Student: The target is an OmpR/PhoB-type domain-containing protein from an unclassified Arthrobacter.

Target sequence: MQLAAPTGSPSLSRRAVRYEGSYGSIELRGSTLRINGAPVRLAPAPLAVFGALLEARGAVLTRAHLASILPGVADAHALDMTVSRLRKALPDPRLVATVVKRGYRIPV

Starting minibinder: MTENERANRAIDRYMEVMGNPEARRRVLRELGRDYRPLFQRMAETAEDPDDRKHARYMLYLIDKNEREEAAEAAQ

Computed backbone of the complex, before any changes:
Amino acid sequence: MQLAAPTGSPSLSRRAVRYEGSYGSIELRGSTLRINGAPVRLAPAPLAVFGALLEARGAVLTRAHLASILPGVADAHALDMTVSRLRKALPDPRLVATVVKRGYRIPV
Amino acid sequence: MTENERANRAIDRYMEVMGNPEARRRVLRELGRDYRPLFQRMAETAEDPDDRKHARYMLYLIDKNEREEAAEAAQ
Repeated sequence: MQLAAPTGSPSLSRRAVRYEGSYGSIELRGSTLRINGAPVRLAPAPLAVFGALLEARGAVLTRAHLASILPGVADAHALDMTVSRLRKALPDPRLVATVVKRGYRIPV
Repeated sequence: MTENERANRAIDRYMEVMGNPEARRRVLRELGRDYRPLFQRMAETAEDPDDRKHARYMLYLIDKNEREEAAEAAQ
């Protein structure tokens, strides 16, 4: 009888990314995102963008940088659509701020 | 379901697969067949400027995909 894969670690050994910002306490651990303690589900492209902004800890990431992390088409229109969908999925859209002519950040 | 809701669900289908070239091509082909008139109406008449912009972008992607598939078929 072949053994099943180990029933696992409850969410993973990956480090959590935590950030206390103006509009919420944010924790990303593996694929689990929590904002103010509540789970938030994001599609893969919005999650990738939000994760990059979290890693930047309030710094501005350029539009070119963020577009480059999107798989497939790396252009400004794809990024704009992704940010729009991200904001709609967040409990507070102010968690992602536009910095005009620069890019985006999570406000401190 | 409203037209806006249908369009947003179609955009979400694309967003789920945009990183996978084969799935992206298939989904864009299906969206062109099933949703092109909806996106055309949204691009022209939606009150939200973001909805108009994203509908235009979806039409661009659909058209680009059709051109690419036609070019591949001609080889």

Every structure and outcome here comes from computer prediction, with nothing measured in a lab.

Is Glu16Phe likely to gain or lose affinity? The binder's Glu16, in helix 1, only grazes the target's Ala43 and Pro44.

Tutor: Likely neither; predicted affinity holds, and the starting design remains the parent. Phe16 settles against both target residues, but that extra nonpolar contact seems to add little.

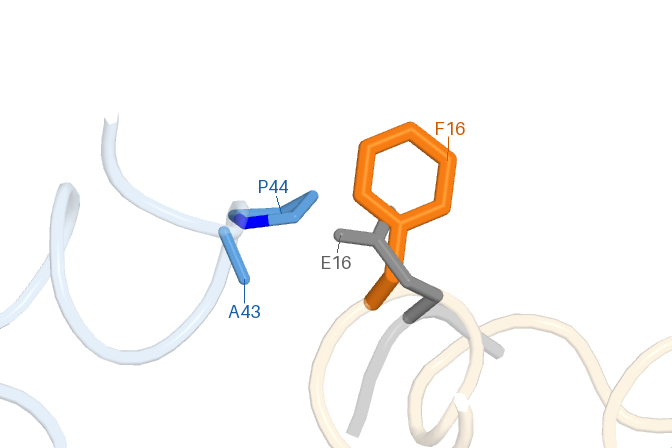
Glu16Phe beside the target's Ala43 and Pro44, with the old side chain gray, the new one orange and target residues blue. The close-ups each come from a single predicted structure, whose polar contacts are dashed; the text goes by what most predictions agree on, which may be fewer bonds.

Student: Could Tyr57Trp give a tighter hold? The binder's Tyr57, in helix 3, hydrogen-bonds to the target's Asp75 and lies against its His77, Ala78 and Met81.

Tutor: No, the predicted hold is looser. Trp57 still meets His77 and Met81 but loses Ala78 and the hydrogen bond. The bulkier ring probably cannot sit where tyrosine does.

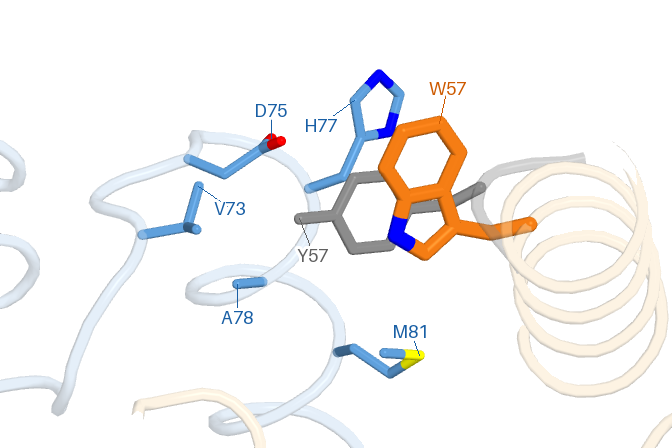
Tyr57Trp with the target's Asp75, His77, Ala78 and Met81.

Student: Tell me whether Tyr57Phe affects binding. It removes only the hydroxyl that bonds to the target's Asp75.

Tutor: It seems to: modelled binding weakens. Phe57 touches all the same target residues but cannot donate a hydrogen bond, which suggests the hydroxyl matters in its own right. Tyrosine stays.

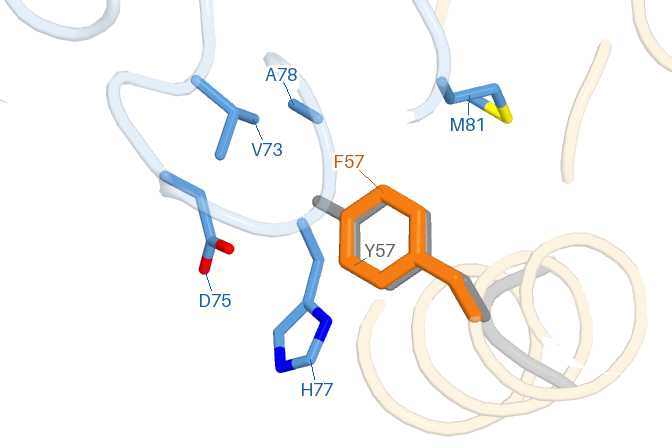
Tyr57Phe near the target's Asp75, His77, Ala78 and Met81.

Student: How is His54Asn likely to shift affinity? The binder's His54, also in helix 3, rests on the target's Met81.

Tutor: A gain is predicted, so this variant becomes the parent. Asn54 keeps the Met81 contact and adds a hydrogen bond to the target's Ser84, while the binder's Met15 now reaches the target's Arg85. The smaller amide may fit this partly polar spot better than a ring.

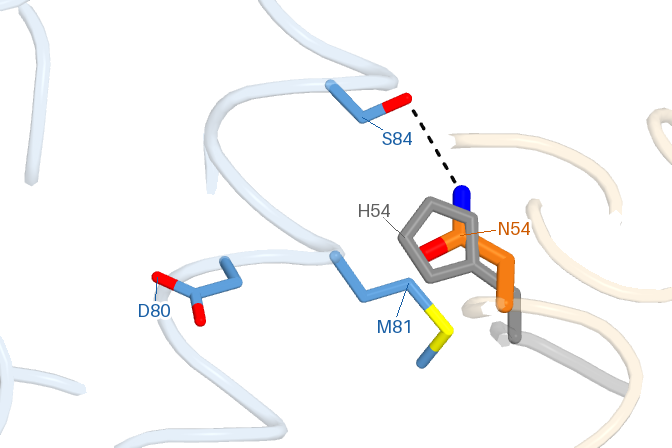
His54Asn with the target's Asp80, Met81 and Ser84.

Student: Could Glu16Phe + Tyr57His tighten the hold? In this parent, the binder's Glu16 forms a salt bridge with the target's Arg41 and touches its Ala43, while Tyr57 keeps its original partners.

Tutor: No, a looser hold is expected. Phe16 trades its contacts for the target's Pro44. His57 still hydrogen-bonds to the target's Asp75 but no longer reaches Ala78. Either change could be responsible: Glu16Phe was harmless earlier, but there it had no salt bridge to break.

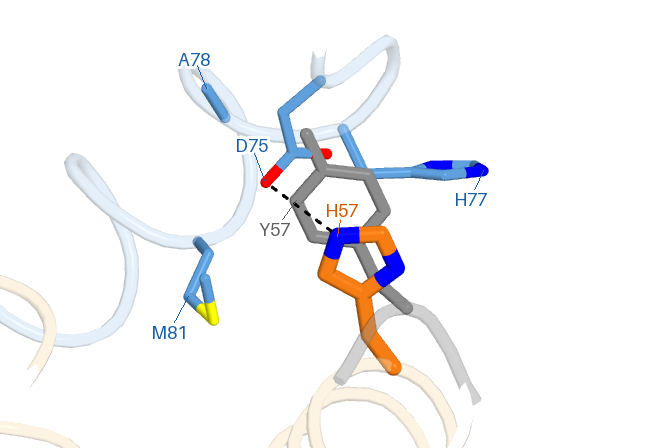
Tyr57His among the target's Asp75, His77, Ala78 and Met81.

Student: Does Gly32Ala affect binding? The binder's Gly32 sits in helix 2 and has no lasting contact with the target.

Tutor: It seems to: predicted binding improves, and Ala32 joins the parent. It makes no lasting contact either, so the interface doesn't explain the gain. Alanine favors a helix more than glycine does and may steady the binder's fold.

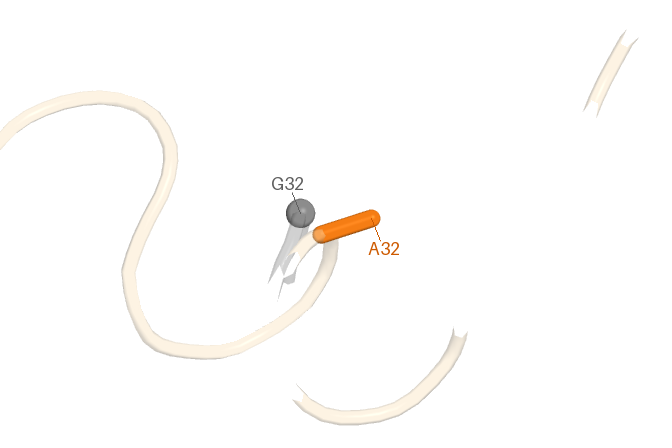
Gly32Ala, with no target residue near enough to be drawn.

Student: Would you expect Asn8Gln to gain or lose affinity? The binder's Asn8, in helix 1, leans on the target's Arg85 and hydrogen-bonds to it.

Tutor: Neither; computed affinity is about level, and the parent stands. Gln8 stays against Arg85 without the hydrogen bond, and a salt bridge appears between the binder's Asp51 and the target's Lys88. The lost bond may be dispensable, or the new bridge may offset it.

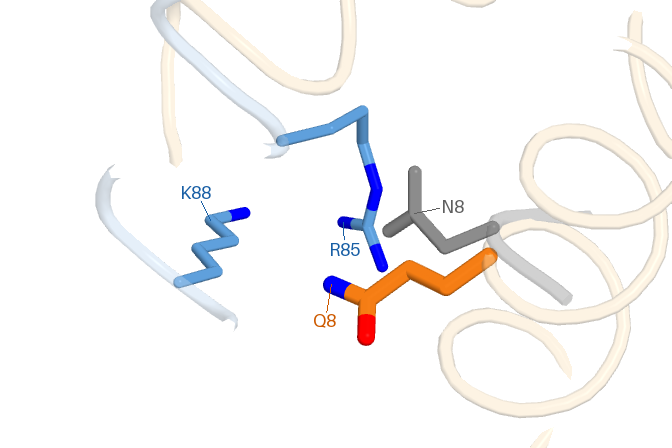
Asn8Gln beside the target's Arg85 and Lys88.

Student: Could Asn8Trp + Asn54Val make the hold tighter? These binder asparagines hydrogen-bond to the target's Arg85 and Ser84, respectively.

Tutor: No, the predicted hold stays similar, so neither change is kept. Both hydrogen bonds go, but Trp8 spreads across the target's Ser84, Arg85 and Lys88, and Val54 stays on its Met81. Several other contacts rearrange too. Broader packing may compensate for the lost bonds, though the two effects cannot be separated.

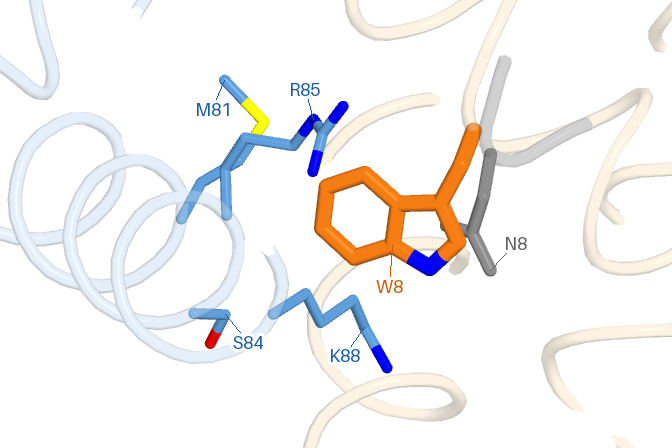
Asn8Trp with the target's Met81, Ser84, Arg85 and Lys88.

Student: Tell me whether Met15Lys affects binding. The binder's Met15, in helix 1, nestles against the target's Met81 and Thr82.

Tutor: It seems to: predicted binding weakens sharply. The variant has no reliable placement on the target, so its contacts cannot be read. A plausible reason is that lysine puts a positive charge into a spot suited to a nonpolar chain, close to the target's positive Arg85.

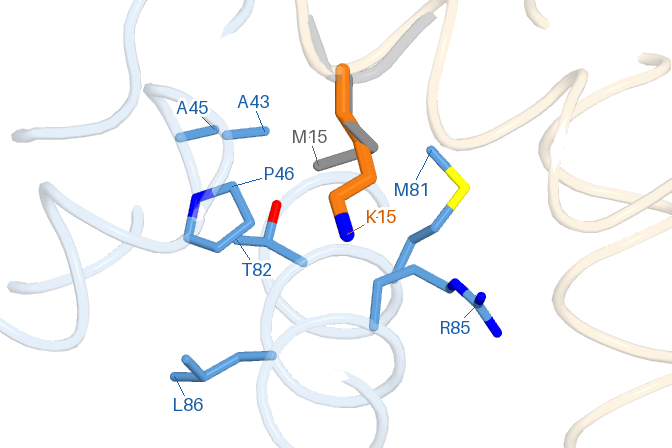
Met15Lys laid onto the parent's pose, with target residues including Pro46, Met81, Thr82 and Arg85.

Student: Is Arg26Leu + Asn54His likely to raise or lower affinity? The binder's Arg26, in helix 2, has no stable target contact, while Asn54 touches the target's Met81 and bonds to its Ser84.

Tutor: A large loss is predicted. Leu26 also stays clear of the target. His54 keeps Met81 but loses the Ser84 bond, and the binder's Lys53 leaves the target's Asp80. Restoring histidine undoes an earlier gain and probably contributes, but Arg26Leu may also cost something within the binder.

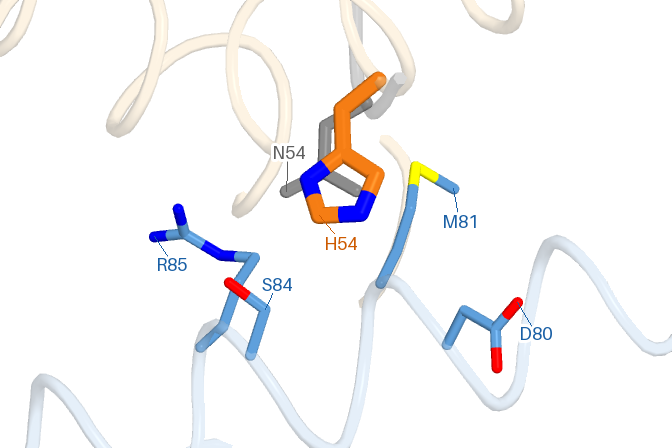
Asn54His with the target's Asp80, Met81, Ser84 and Arg85.

Student: Could Asp12Ser give a firmer hold? The binder's Asp12, in helix 1, forms a salt bridge with the target's Arg85.

Tutor: No, the modelled hold loosens. Ser12 hydrogen-bonds to Arg85, and the binder's Asn8 adds a backbone hydrogen bond to it. These neutral partners apparently cannot replace a negative charge facing the arginine.

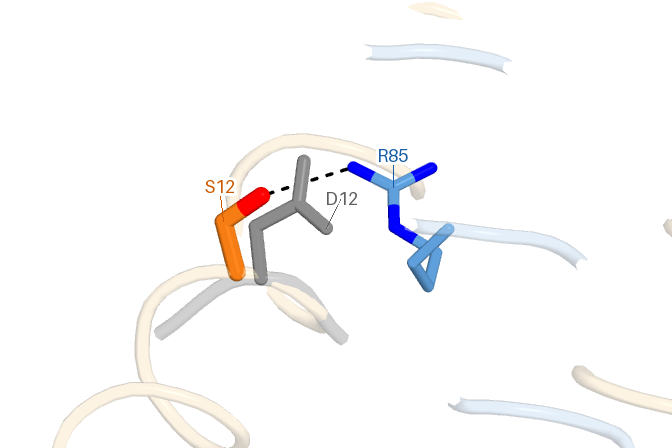
Asp12Ser facing the target's Arg85.

Student: Does Asp12Pro, at that same salt bridge, alter binding?

Tutor: It seems to: predicted binding is much weaker. Pro12 merely rests against the target's Arg85, with no charge to pair with it. Proline also lacks the backbone hydrogen that a helix relies on, so it may distort helix 1 as well.

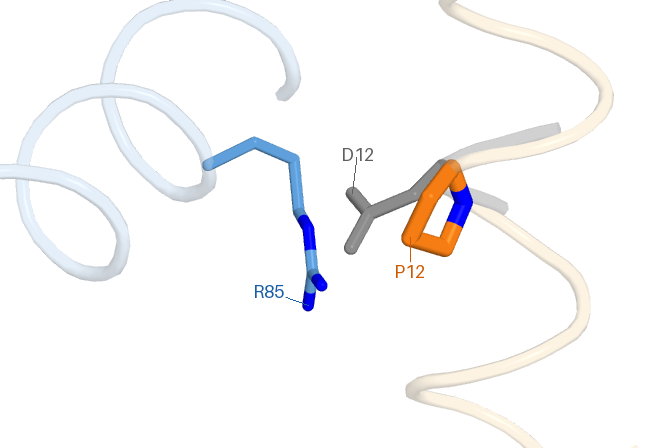
Asp12Pro facing the target's Arg85.

Student: Which way is affinity likely to go with Asp12Ala + Glu16Asp? The binder's Asp12 pairs with the target's Arg85, and Glu16 pairs with the target's Arg41 and touches its Ala43.

Tutor: It is predicted to fall steeply. Ala12 hardly reaches Arg85, and Asp16 abandons Arg41 to bridge to Arg85 instead. The binder's Asn8 and Ile11 also lose touch with Arg85. Neither change can be blamed alone, but one relocated acid seems a poor substitute for an acid at each arginine.

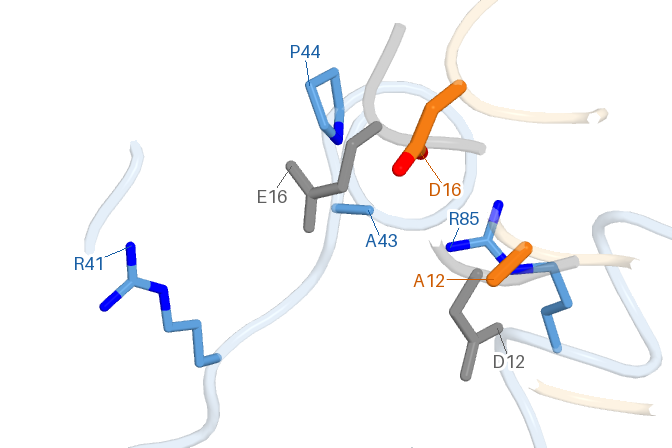
Asp12Ala + Glu16Asp with the target's Arg41, Ala43, Pro44 and Arg85.

Student: Could Gln40Glu + Asn54His strengthen the hold? The binder's Gln40, in helix 2, makes no regular target contact, and Asn54 meets the target's Met81 and Ser84.

Tutor: No, the computed hold is looser. Glu40 stays off the target, and His54 again lacks the Ser84 bond. The binder's Lys53 leaves the target's Asp80, and its Asp51 replaces Asp48 in pairing with the target's Lys88. Histidine is the common thread with the earlier pair, although Gln40Glu is untested alone.

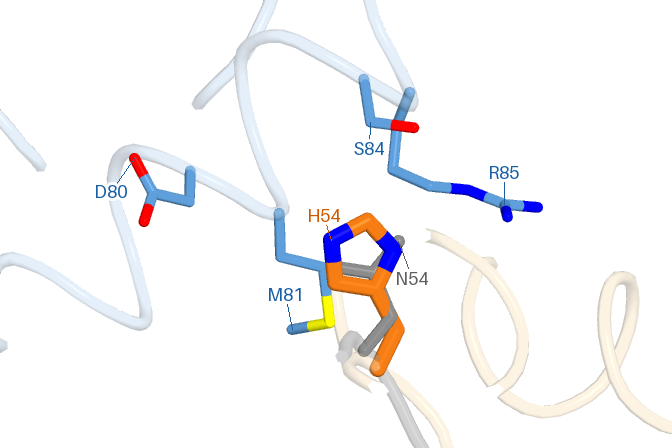
Asn54His near the target's Asp80, Met81, Ser84 and Arg85.

Student: Tell me whether Asn54Gln affects binding. It lengthens the binder side chain that touches the target's Met81 and bonds to its Ser84.

Tutor: It doesn't appear to in the prediction, so Asn54 stays. Gln54 lies against Met81 and Ser84 and hydrogen-bonds to the target's Arg85 instead. Together with the valine variant, this suggests that the Ser84 bond itself is replaceable, and that histidine's drawback may lie partly in the shape of its ring.

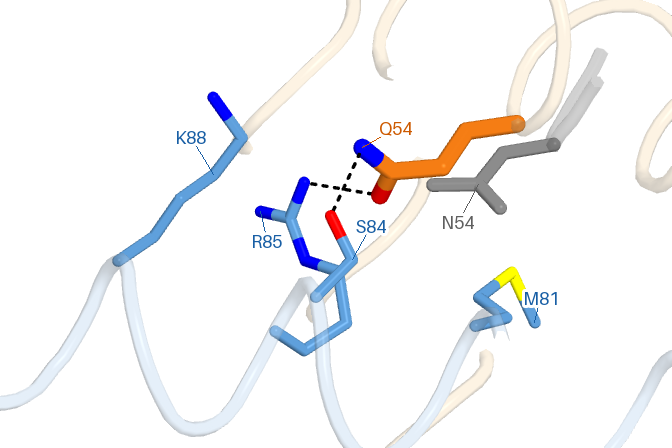
Asn54Gln with the target's Met81, Ser84, Arg85 and Lys88.

Student: Is Tyr57Gln likely to gain or lose affinity? The binder's Tyr57 still bonds to the target's Asp75 and covers its His77, Ala78 and Met81.

Tutor: It is predicted to lose a great deal. Gln57 retains only His77 and Met81, and the binder's Lys53 slips off the target's Asp80. Glutamine can donate hydrogen bonds, but it probably lacks both the reach to Asp75 and the flat surface that tyrosine lays on this patch.

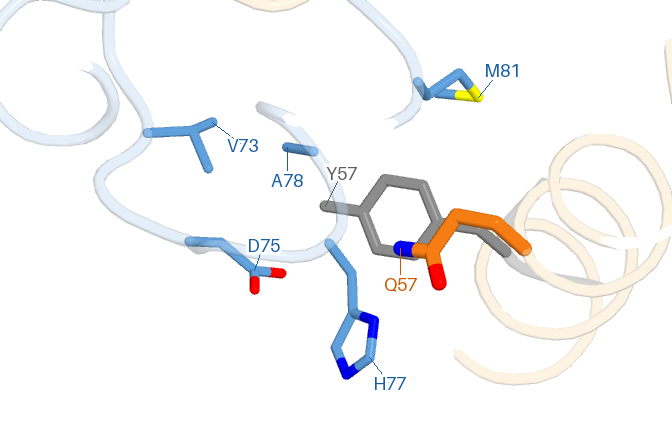
Tyr57Gln with the target's Asp75, His77, Ala78 and Met81.

Student: Could Asn4Asp + Tyr14Phe give a tighter hold? Both are in the binder's helix 1, where Asn4 has no persistent target contact and Tyr14 sits against the target's Met81.

Tutor: Yes, a tighter hold is predicted, and both changes are kept. Asp4 remains off the target, and Phe14 stays on Met81. Elsewhere, the binder's Met18 gains contact with the target's Leu70, and its Arg24 with the target's Val73. Dropping the hydroxyl may let the binder settle closer, or the aspartate may stabilize the start of the helix; neither change is tested alone.

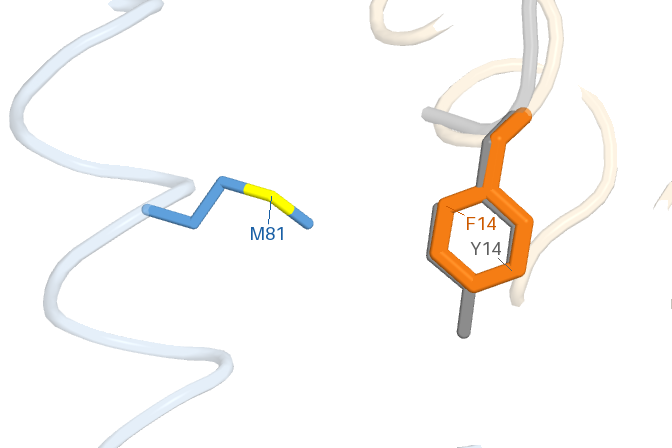
Tyr14Phe against the target's Met81.

Student: Which design comes out best overall?

Tutor: That one, carrying Asn4Asp + Tyr14Phe + Gly32Ala + His54Asn. It is predicted to bind far better than the starting design, and its interface is modelled with confidence.

Final sequence: MTEDERANRAIDRFMEVMGNPEARRRVLRELARDYRPLFQRMAETAEDPDDRKNARYMLYLIDKNEREEAAEAAQ

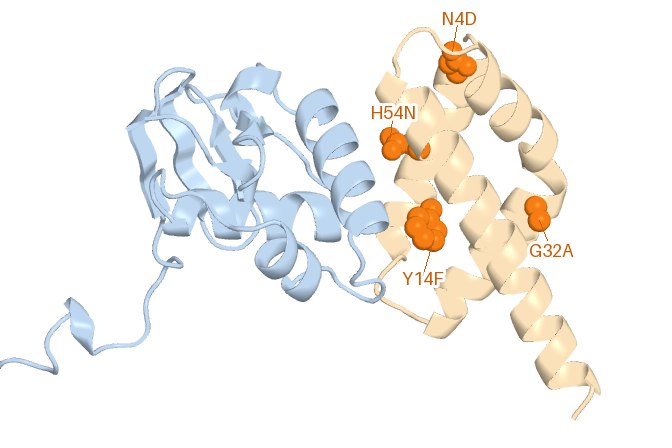
The whole final complex, with the target pale blue, the binder pale orange and the side chains that differ from the start as orange spheres.

Student: So what does this target want from a binder?

Tutor: The predictions favor a nonpolar core with well-placed polar partners around it. The binder's Ile11, Phe14, Asn54, Tyr57 and Met58 gather around the target's Met81, and its Met15 now lies against the target's Pro46, Thr82 and Arg85.

Binder position 57 favors tyrosine, whose ring covers the target's His77, Ala78 and Met81 while its hydroxyl reaches Asp75. Position 12 favors an acid facing the target's Arg85, position 15 a nonpolar chain such as methionine, and position 54 an amide, either asparagine or glutamine.

Position 8 looks tolerant. Position 16 accepts phenylalanine in the starting design, though its glutamate pairs with the target's Arg41 in the best one. Away from the interface, helix-friendly alanine is favored over glycine at 32.

The predictions argue against lysine at 15, histidine at 54, replacing Tyr57, and removing the charge at 12, especially with proline. They also caution against counting on any new contact: the bridge from the binder's Asp51 to the target's Lys88 turns up in both neutral and much weaker variants.